# Designing a nanobody against ribosomal protein bL17

The target is bL17, a protein of the large subunit of the bacterial ribosome. The site is a helical surface where hydrophobic side chains lie among arginines and other polar residues.

Target sequence: MKKLNVNAAHRLSMMRGMAESIIMTEKIETTVAKAKFLRGFVEKIITTAKASGIHPRRQAARHIKSREAMAKLFKELGPRYKDRPGGYTRIIRLGSRQGDGAQICRIELVK

Starting nanobody: DVQLVESGGGLVQPGGSLRLSCAASESISGIDLMAWYRQGPGEQRELVAVITDLGIALYADSVKGRFTISRDNAKNMVYLLMSNLRPEDTAVYYCNRYNKEPWGQGTQVTVSS

Structure prediction before any mutation:
């Protein structure tokens, strides 16, 4: 996988977009390297959504821009994991892809 | 008007460690991206590390694995823990909001045998 040391704003924008996809579809396929970054990021966003009030919403809104994703995050995901102390995602290795040989996995929310 | 004061620089031998601190005059909890930059002699200022309000950090390749950025929103502090320092890390280090002016005075780090 290519290193993510080019433009910090660009890399964060990509990470935020992928986090929205995980929130909306609850699973995505990506490289192992990206999934490891996304695991920490998505889990922190979900943890923010377990709290009530305007402060958690403002904090999450810095990273999640879609109204639909914000609604699912606070109305569904936060309550879903309220009693779970962490570990809301898992990474399932899918092997290498033909062509470039990238290490591919699925990152998904746990039930 | 947020003022940022860097500290913790000094002279250190190669392989050594330093912890830089950045004290903000106001709350940083509402600021998305805080960053450390550095400027070596005769060089342009370059981004070293950036950290979100949730504590997710990104690093320049030259420092990845050796430097750790952190922030304490409650104390209005940003930190840069530097380990396994090399002579090429010699620079004035600046703390700021990502891509914002003005710049503080910075703190000098010199890595020399």
């Amino acid at each position: 996988m290519k290193k993510l040391n080019v433009n910090a704003a660009h890399r964060l924008s990509m990470m935020r977009g992928m986090a929205e996809s995980i929130i909306m579809t609850e699973k995505i396929e990506t490289t192992v390297a990206k999934a490891k970054f996304l695991r920490g990021f998505v889990e922190k966003i979900i943890t923010t959504a377990k709290a009530s009030g305007i402060h958690p919403r403002r904090q999450a809104a810095r990273h999640i821009k879609s109204r639909e994703a914000m609604a699912k995050l606070f109305k569904e995901l936060g309550p879903r994991y309220k009693d779970r102390p962490g570990g809301y995602t898992r990474i399932i290795r899918l092997g290498s892809r033909q062509g470039d040989g990238a290490q591919i996995c699925r990152i998904e929310l746990v039930k | 008007d947020v003022q940022l004061v860097e500290s913790g620089g000094g002279l250190v031998q190669p392989g050594g460690s330093l912890r830089l601190s950045c004290a903000a005059s106001e709350s940083i909890s509402g600021i998305d991206l805080m960053a450390w930059y550095r400027q070596g002699p005769g060089e342009q200022r370059e981004l070293v590390a950036v950290i979100t309000d949730l504590g997710i950090a990104l690093y320049a390749d030259s420092v990845k694995g050796r430097f750790t950025i952190s922030r304490d929103n409650a104390k209005n502090m940003v930190y840069l823990l530097m380990s396994n320092l090399r002579p090429e890390d010699t620079a004035v280090y600046y703390c700021n909001r990502y891509n914002k002016e003005p710049w503080g005075q910075g703190t000098q780090v010199t890595v020399s045998s």

All structures and binding effects described here come from computation, not measurement. Residues are numbered sequentially along each chain, not by an antibody scheme, and belong to the nanobody unless marked as the target's. Each step edits the parent sequence, meaning the best design so far.

## CDR2 and the target's helices

Problem: Step 1 makes the CDR2 edits G55V and Y59W. How does the loop take two larger residues?

Solution: Predicted affinity falls sharply. G55 has no stable target contact and Y59 only grazes target R11, yet the variant has no reliable binding arrangement. The contacts do not explain this, though glycine may allow a backbone turn that valine resists.

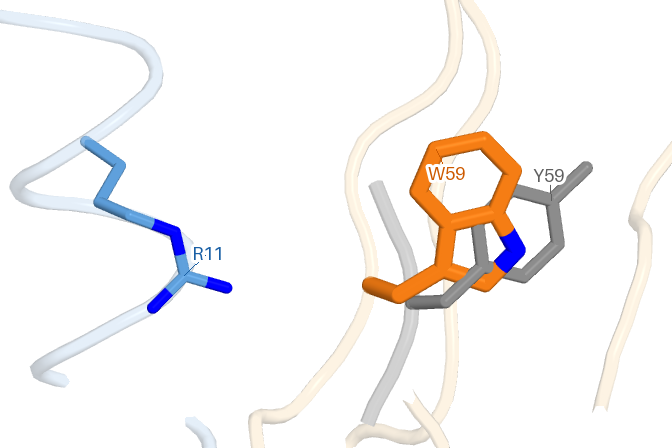
Y59W beside target R11, with the old side chain gray, the new one orange and target residues blue. Dashes in these pictures mark polar contacts in a single prediction; the text follows the consensus of the predictions, so the two can differ.

Problem: Step 2 combines D32I in CDR1 with T52V, D53Y and L58G in CDR2. What follows?

Solution: The variant is far inferior by the score and cannot be placed confidently. In the parent sequence, D32 forms a salt bridge with target R16, while D53 forms one with target R62 and hydrogen-bonds to target H63. Removing both charges plausibly hurts. However, the edits also alter T52, which lies against target L12 and H63, and strip away the L58 side chain.

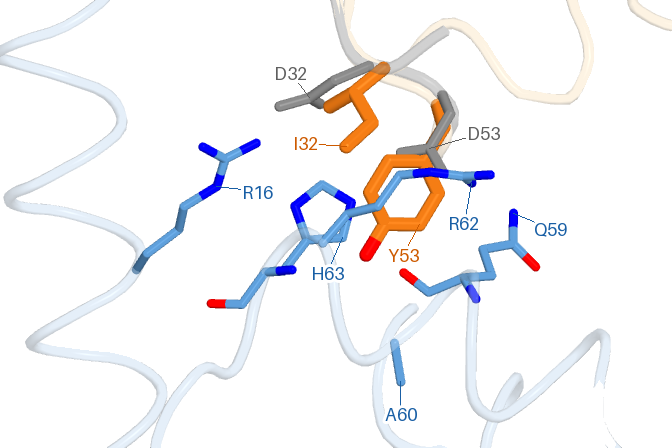
D32I and D53Y laid onto the earlier pose, near target R16, R62 and H63.

Problem: Step 3 pairs S29E in CDR1 with V50A, D53Y and L58F in CDR2. Can an acid be traded between loops?

Solution: This set is predicted to be strongly deleterious. S29 only brushes target R62, and V50 target A8, whereas L58 nestles against target A8, R11 and L12. No dependable complex emerges to show E29 replacing the D53 salt bridge, and the rigid ring at 58 may add a fitting problem.

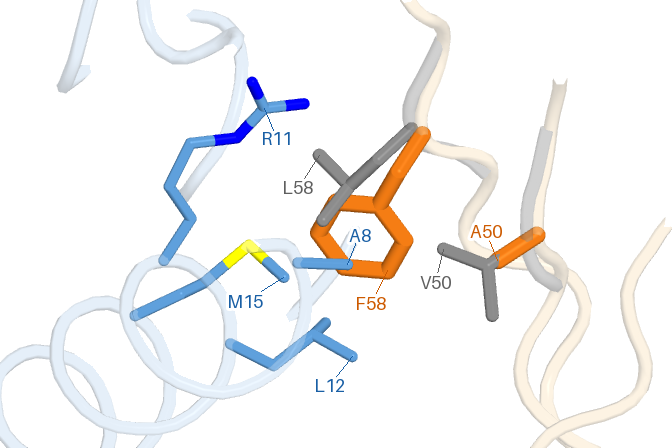
L58F and V50A laid onto the earlier pose, with target A8, R11, L12 and M15.

Problem: Step 4 replaces two CDR2 leucines through L54M and L58P. How do these nonpolar substitutes fare?

Solution: Predicted affinity drops steeply, leaving the binding mode uncertain. L54 rests against target Q59 and H63 and makes a backbone hydrogen bond to target K44. Methionine is more flexible, while proline at 58 could distort the backbone; either might be responsible.

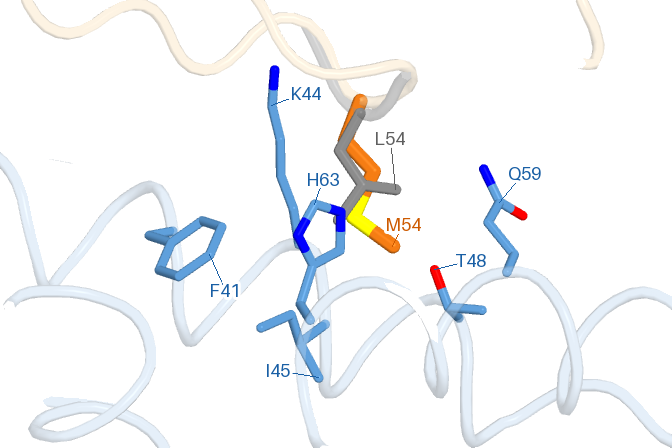
L54M among target F41, K44, I45, Q59 and H63.

Problem: Step 5 shifts a negative charge along CDR2 with D53S and L58E. Does the site accept it?

Solution: By the score, the result is greatly inferior. Glutamate might in principle pair with target R11, but no trustworthy placement supports that. The likely costs are the D53 salt bridge and leucine's hydrophobic contact with target L12.

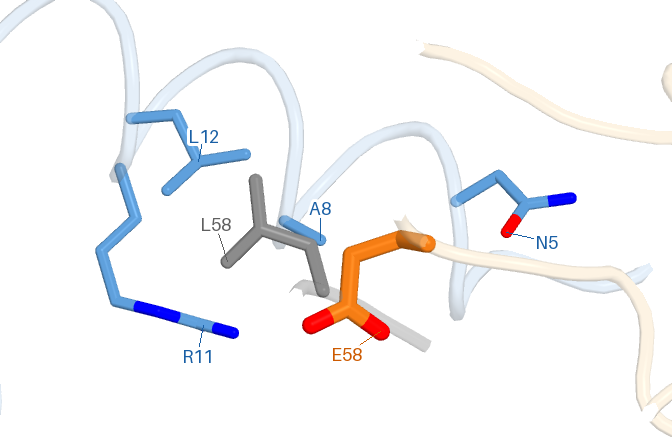
L58E near target N5, A8, R11 and L12.

## The hydrophobic patch and the CDR3 edge

Problem: Step 6 makes L33F in CDR1, V50I and I56F in CDR2, and Y98H in CDR3. What do the new rings bring?

Solution: Together the edits are predicted to be highly deleterious. Beforehand, L33 touches target L12, I56 meets target F41 and K44, and Y98 meets target A9. Afterward, the model cannot settle on a complex. Crowding is possible, but no single edit can be blamed.

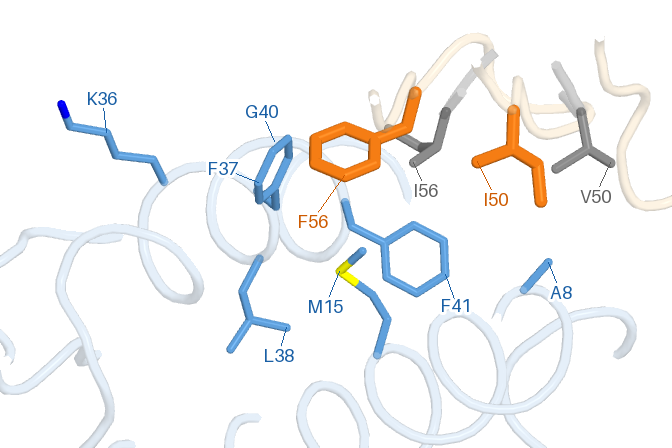
I56F and V50I with target A8, M15, F37 and F41.

Problem: Step 7 introduces D53G, L54A and L58H in CDR2, with Y98D in CDR3. What is the effect?

Solution: Predicted affinity falls a long way, and no credible bound structure remains. Glycine cannot form the salt bridge to target R62, and alanine offers less surface to target Q59 and H63. Histidine and aspartate also bring polarity near target A8 and A9, which may compound the loss.

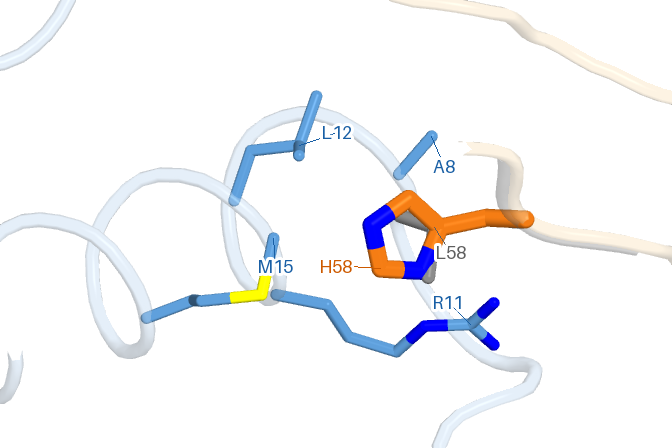
L58H laid onto the earlier pose, beside target A8, R11, L12 and M15.

Problem: Step 8 joins L54I and I56F in CDR2 to Y98F and N99S in CDR3. How does this combination compare?

Solution: It is far superior by the score and becomes the parent sequence. I54 gives up the backbone hydrogen bond but lies against target F41, K44 and I45 as well as Q59 and H63. F56 spreads over target L12, M15, F37 and F41, a hydrophobic patch suited to a broad ring.

F98 contacts target N5, A8 and A9, with a backbone hydrogen bond to N5. S99 skims target M1, L4 and N5, where N99 has no lasting contact. Framework Y37 now touches target L4 and hydrogen-bonds to target N5. Fuller packing probably helps, but the credit is shared: I56F also appears in the unfavorable step 6.

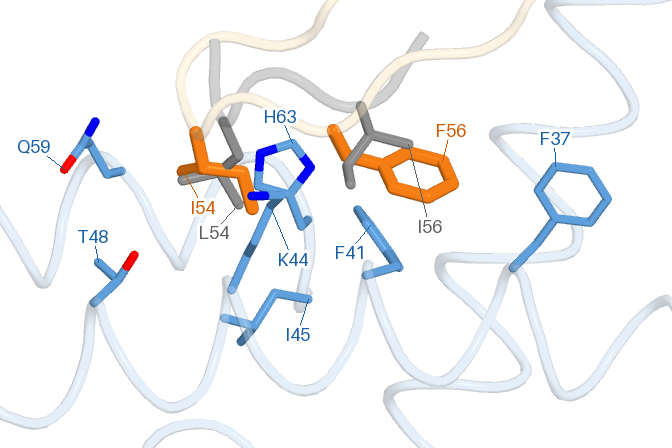
L54I and I56F with target F37, F41, K44, I45, Q59 and H63.

Problem: Step 9 places two acids in CDR2, I54D and L58D. Do they suit this arginine-rich target?

Solution: The pair is predicted to be severely deleterious, with no convincing complex. Although I54 adjoins target K44 and L58 adjoins target R11, they also cover nonpolar residues, including target F41 and L12. Burying aspartate there probably costs more in lost hydration than the nearby charges repay.

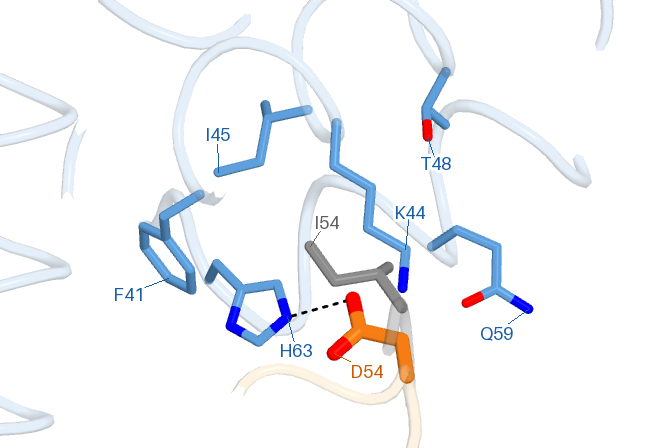
I54D among target F41, K44, I45, Q59 and H63.

Problem: Step 10 reverts CDR2 with I54L and F56I and adds F98D and S99D in CDR3. What happens?

Solution: Predicted affinity plunges, and the nanobody's position becomes unclear. The edits remove the F56 ring from target M15 and F37, and the F98 ring from target N5, A8 and A9. Packing probably suffers in both regions, and those CDR3 partners offer an acid no positive side chain.

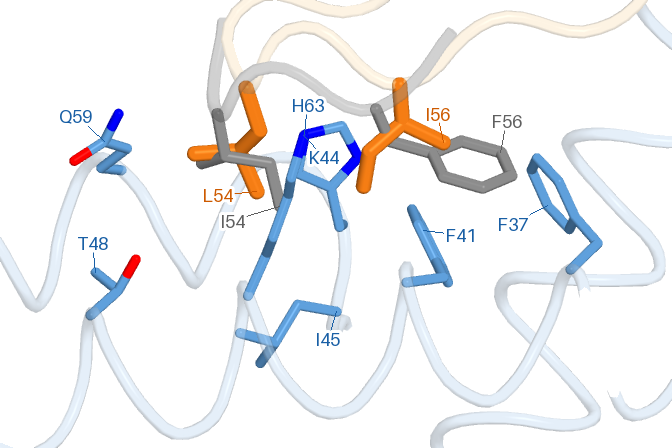
I54L and F56I beside target F37, F41, K44 and I45.

## The rim of the interface

Problem: Step 11 makes Y59K in CDR2 and E101D in CDR3. Do these peripheral positions matter?

Solution: Predicted affinity rises, and both edits enter the parent sequence. K59 makes a backbone hydrogen bond to target R11, which Y59 hardly reaches. Elsewhere, T52 gains contact with target L12, and S99 hydrogen-bonds to target N5. Neither residue at 101 contacts the target steadily. This suggests a subtle reseating of the loops, which either edit could cause.

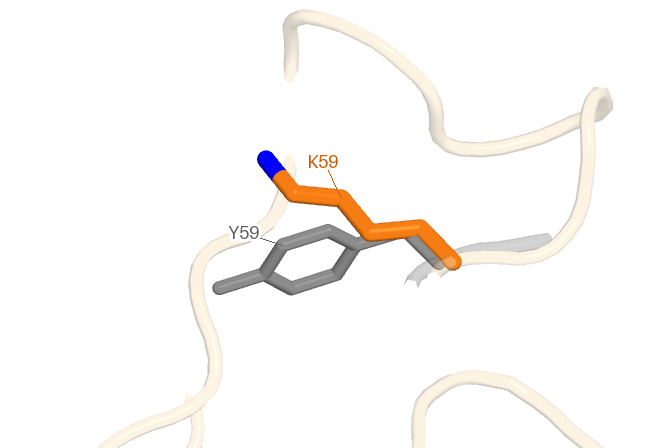
Y59K, with no target residue close enough to be drawn.

Problem: Step 12 combines L33F in CDR1, D53R in CDR2, and F98Q and S99N in CDR3. How does the design respond?

Solution: It is much inferior by the score and lacks a reliable placement. D53R puts a positive charge where aspartate pairs with target R62, so repulsion is a reasonable suspect. The other edits may disturb L33's contact with target L12 and CDR3's hydrogen bonds to target N5.

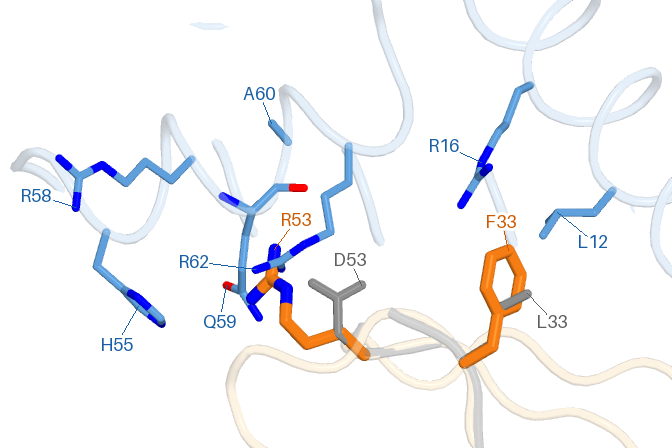
D53R and L33F laid onto the earlier pose, near target L12, R16, R58 and R62.

Problem: Step 13 tries G30P in CDR1 with S99N in CDR3. What do these flanking edits do?

Solution: They are predicted to be strongly deleterious. P30 keeps glycine's backbone hydrogen bond to target R62, and framework L47 gains contact with target L4. N99, however, loses serine's hydrogen bond to target N5 and only grazes target M1 and N5. That loss or proline strain may contribute, though the contacts hardly explain so large a fall.

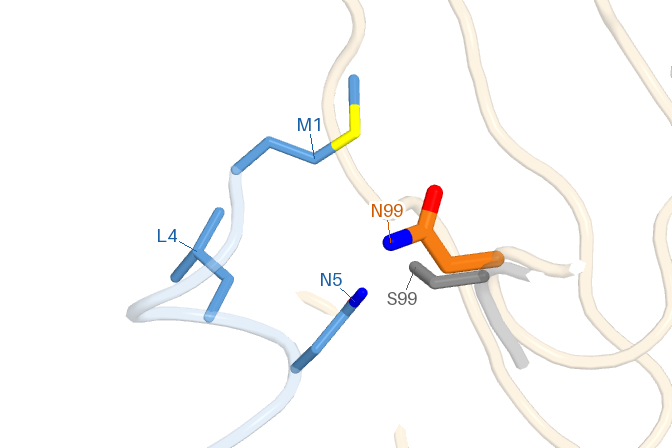
S99N beside target M1, L4 and N5.

## The tip of CDR2 and its neighbors

Problem: Step 14 makes I54L and K59Y in CDR2, and S99G and D101E in CDR3. How does this partial reversion fare?

Solution: Predicted affinity falls. L54 keeps isoleucine's other partners but misses target F41, suggesting that side-chain branching matters. The hydrogen bonds from 59 to target R11 and from 99 to target N5 disappear, T52 leaves target L12, and K64 approaches the like-charged target R11. Any of these could contribute.

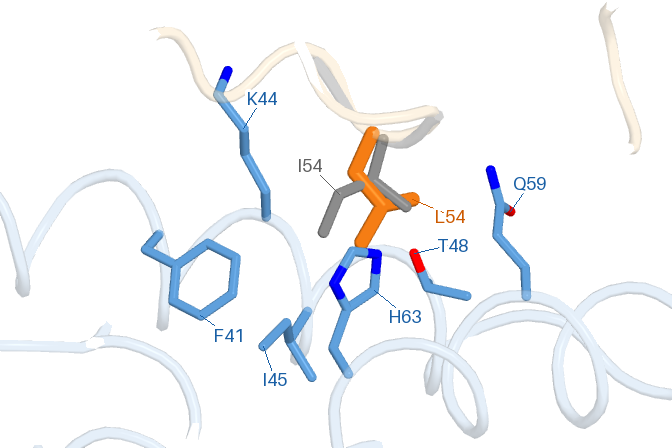
I54L among target F41, K44, I45, Q59 and H63.

Problem: Step 15 moves the CDR2 acid one position with D53H and I54E. Is its exact location important?

Solution: The variant is far inferior by the score, and its contacts cannot be assigned confidently. Histidine is mostly uncharged and unlikely to replace the salt bridge to target R62. Glutamate meanwhile brings charge to the spot where isoleucine covers target F41 and I45.

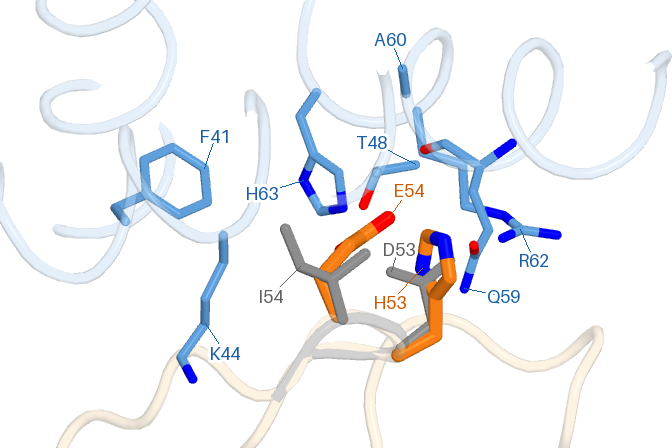
I54E and D53H laid onto the earlier pose, with target F41, K44, R62 and H63.

Problem: Step 16 makes the conservative CDR2 edits D53E and L58I. Is matching the chemistry enough?

Solution: The pair is predicted to be deleterious. E53 retains the salt bridge to target R62 and touches target Q59, but loses the hydrogen bond to target H63. I58 keeps target R11 and L12 while trading target F37 for A8. F56 also loses target F37, and T52 loses target L12. Length and shape seem to count alongside chemistry.

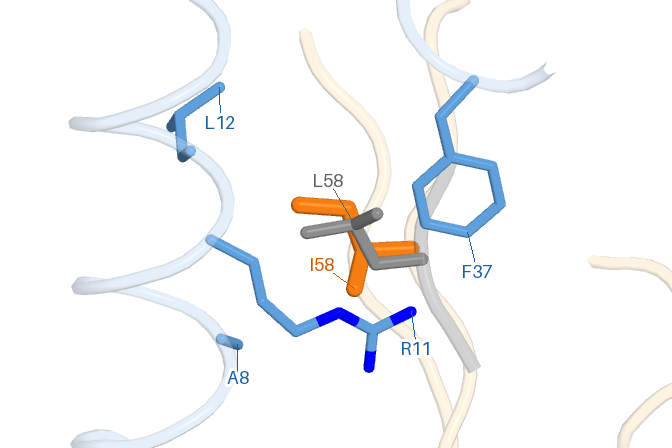
L58I near target A8, R11, L12 and F37.

Problem: Step 17 combines D32E in CDR1, D53E and I54L in CDR2, and F98R in CDR3. What results?

Solution: Predicted affinity falls heavily, with no well-defined complex. Longer acids may misalign the salt bridges to target R16 and R62, and leucine may again miss target F41. Arginine also seems a poor substitute for a ring lying against target A8 and A9.

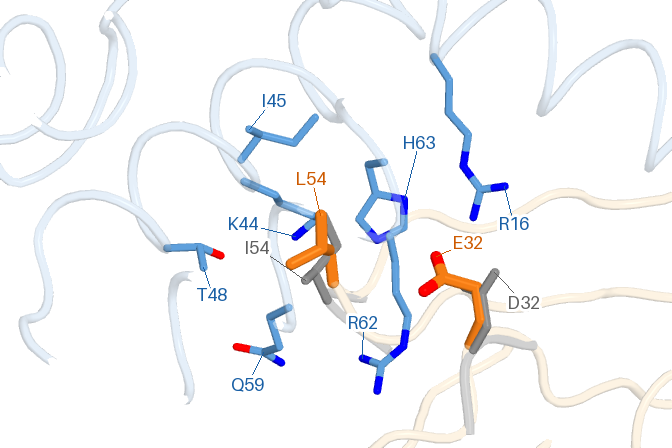
I54L and D32E laid onto the earlier pose, near target R16, K44, I45, R62 and H63.

## What the bL17 surface wants

The best design comes from step 11 and is far superior to the start by the score. It carries L54I, I56F, Y59K, Y98F, N99S and E101D, and its interface is predicted with moderate confidence.

Final nanobody: DVQLVESGGGLVQPGGSLRLSCAASESISGIDLMAWYRQGPGEQRELVAVITDIGFALKADSVKGRFTISRDNAKNMVYLLMSNLRPEDTAVYYCNRFSKDPWGQGTQVTVSS

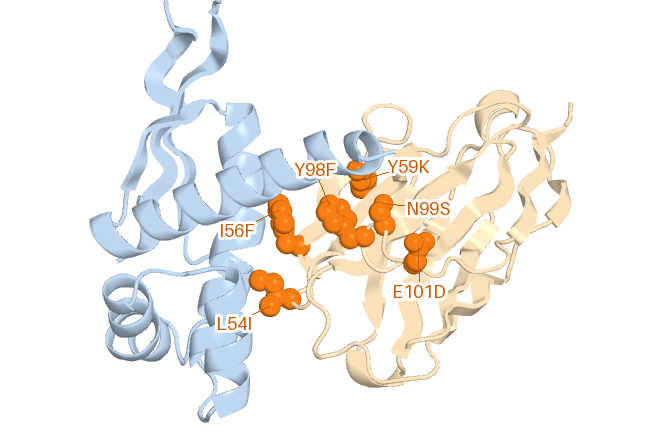
The final complex, with the target pale blue, the nanobody pale orange and side chains that differ from the start as orange spheres.

The predictions favor a hydrophobic CDR2 center: isoleucine at 54 against target F41 and I45, phenylalanine at 56 over target L12, M15, F37 and F41, and leucine at 58 alongside. L33 and T52 help cover target L12. Short acids at 32 and 53 pair with target R16 and R62. At the rim, F98, a small hydroxyl-bearing S99 and framework Y37 engage target N5, while G30 and K59 make backbone hydrogen bonds to target R62 and R11.

The predictions disfavor designs that remove or lengthen the acid at 53, replace L58, or put charge at 54, 58 or 98. Because every step changes several residues, these preferences are inferred from combinations. They point to keeping acids where they meet the target's arginines directly, with closely fitting nonpolar side chains on the hydrophobic patch.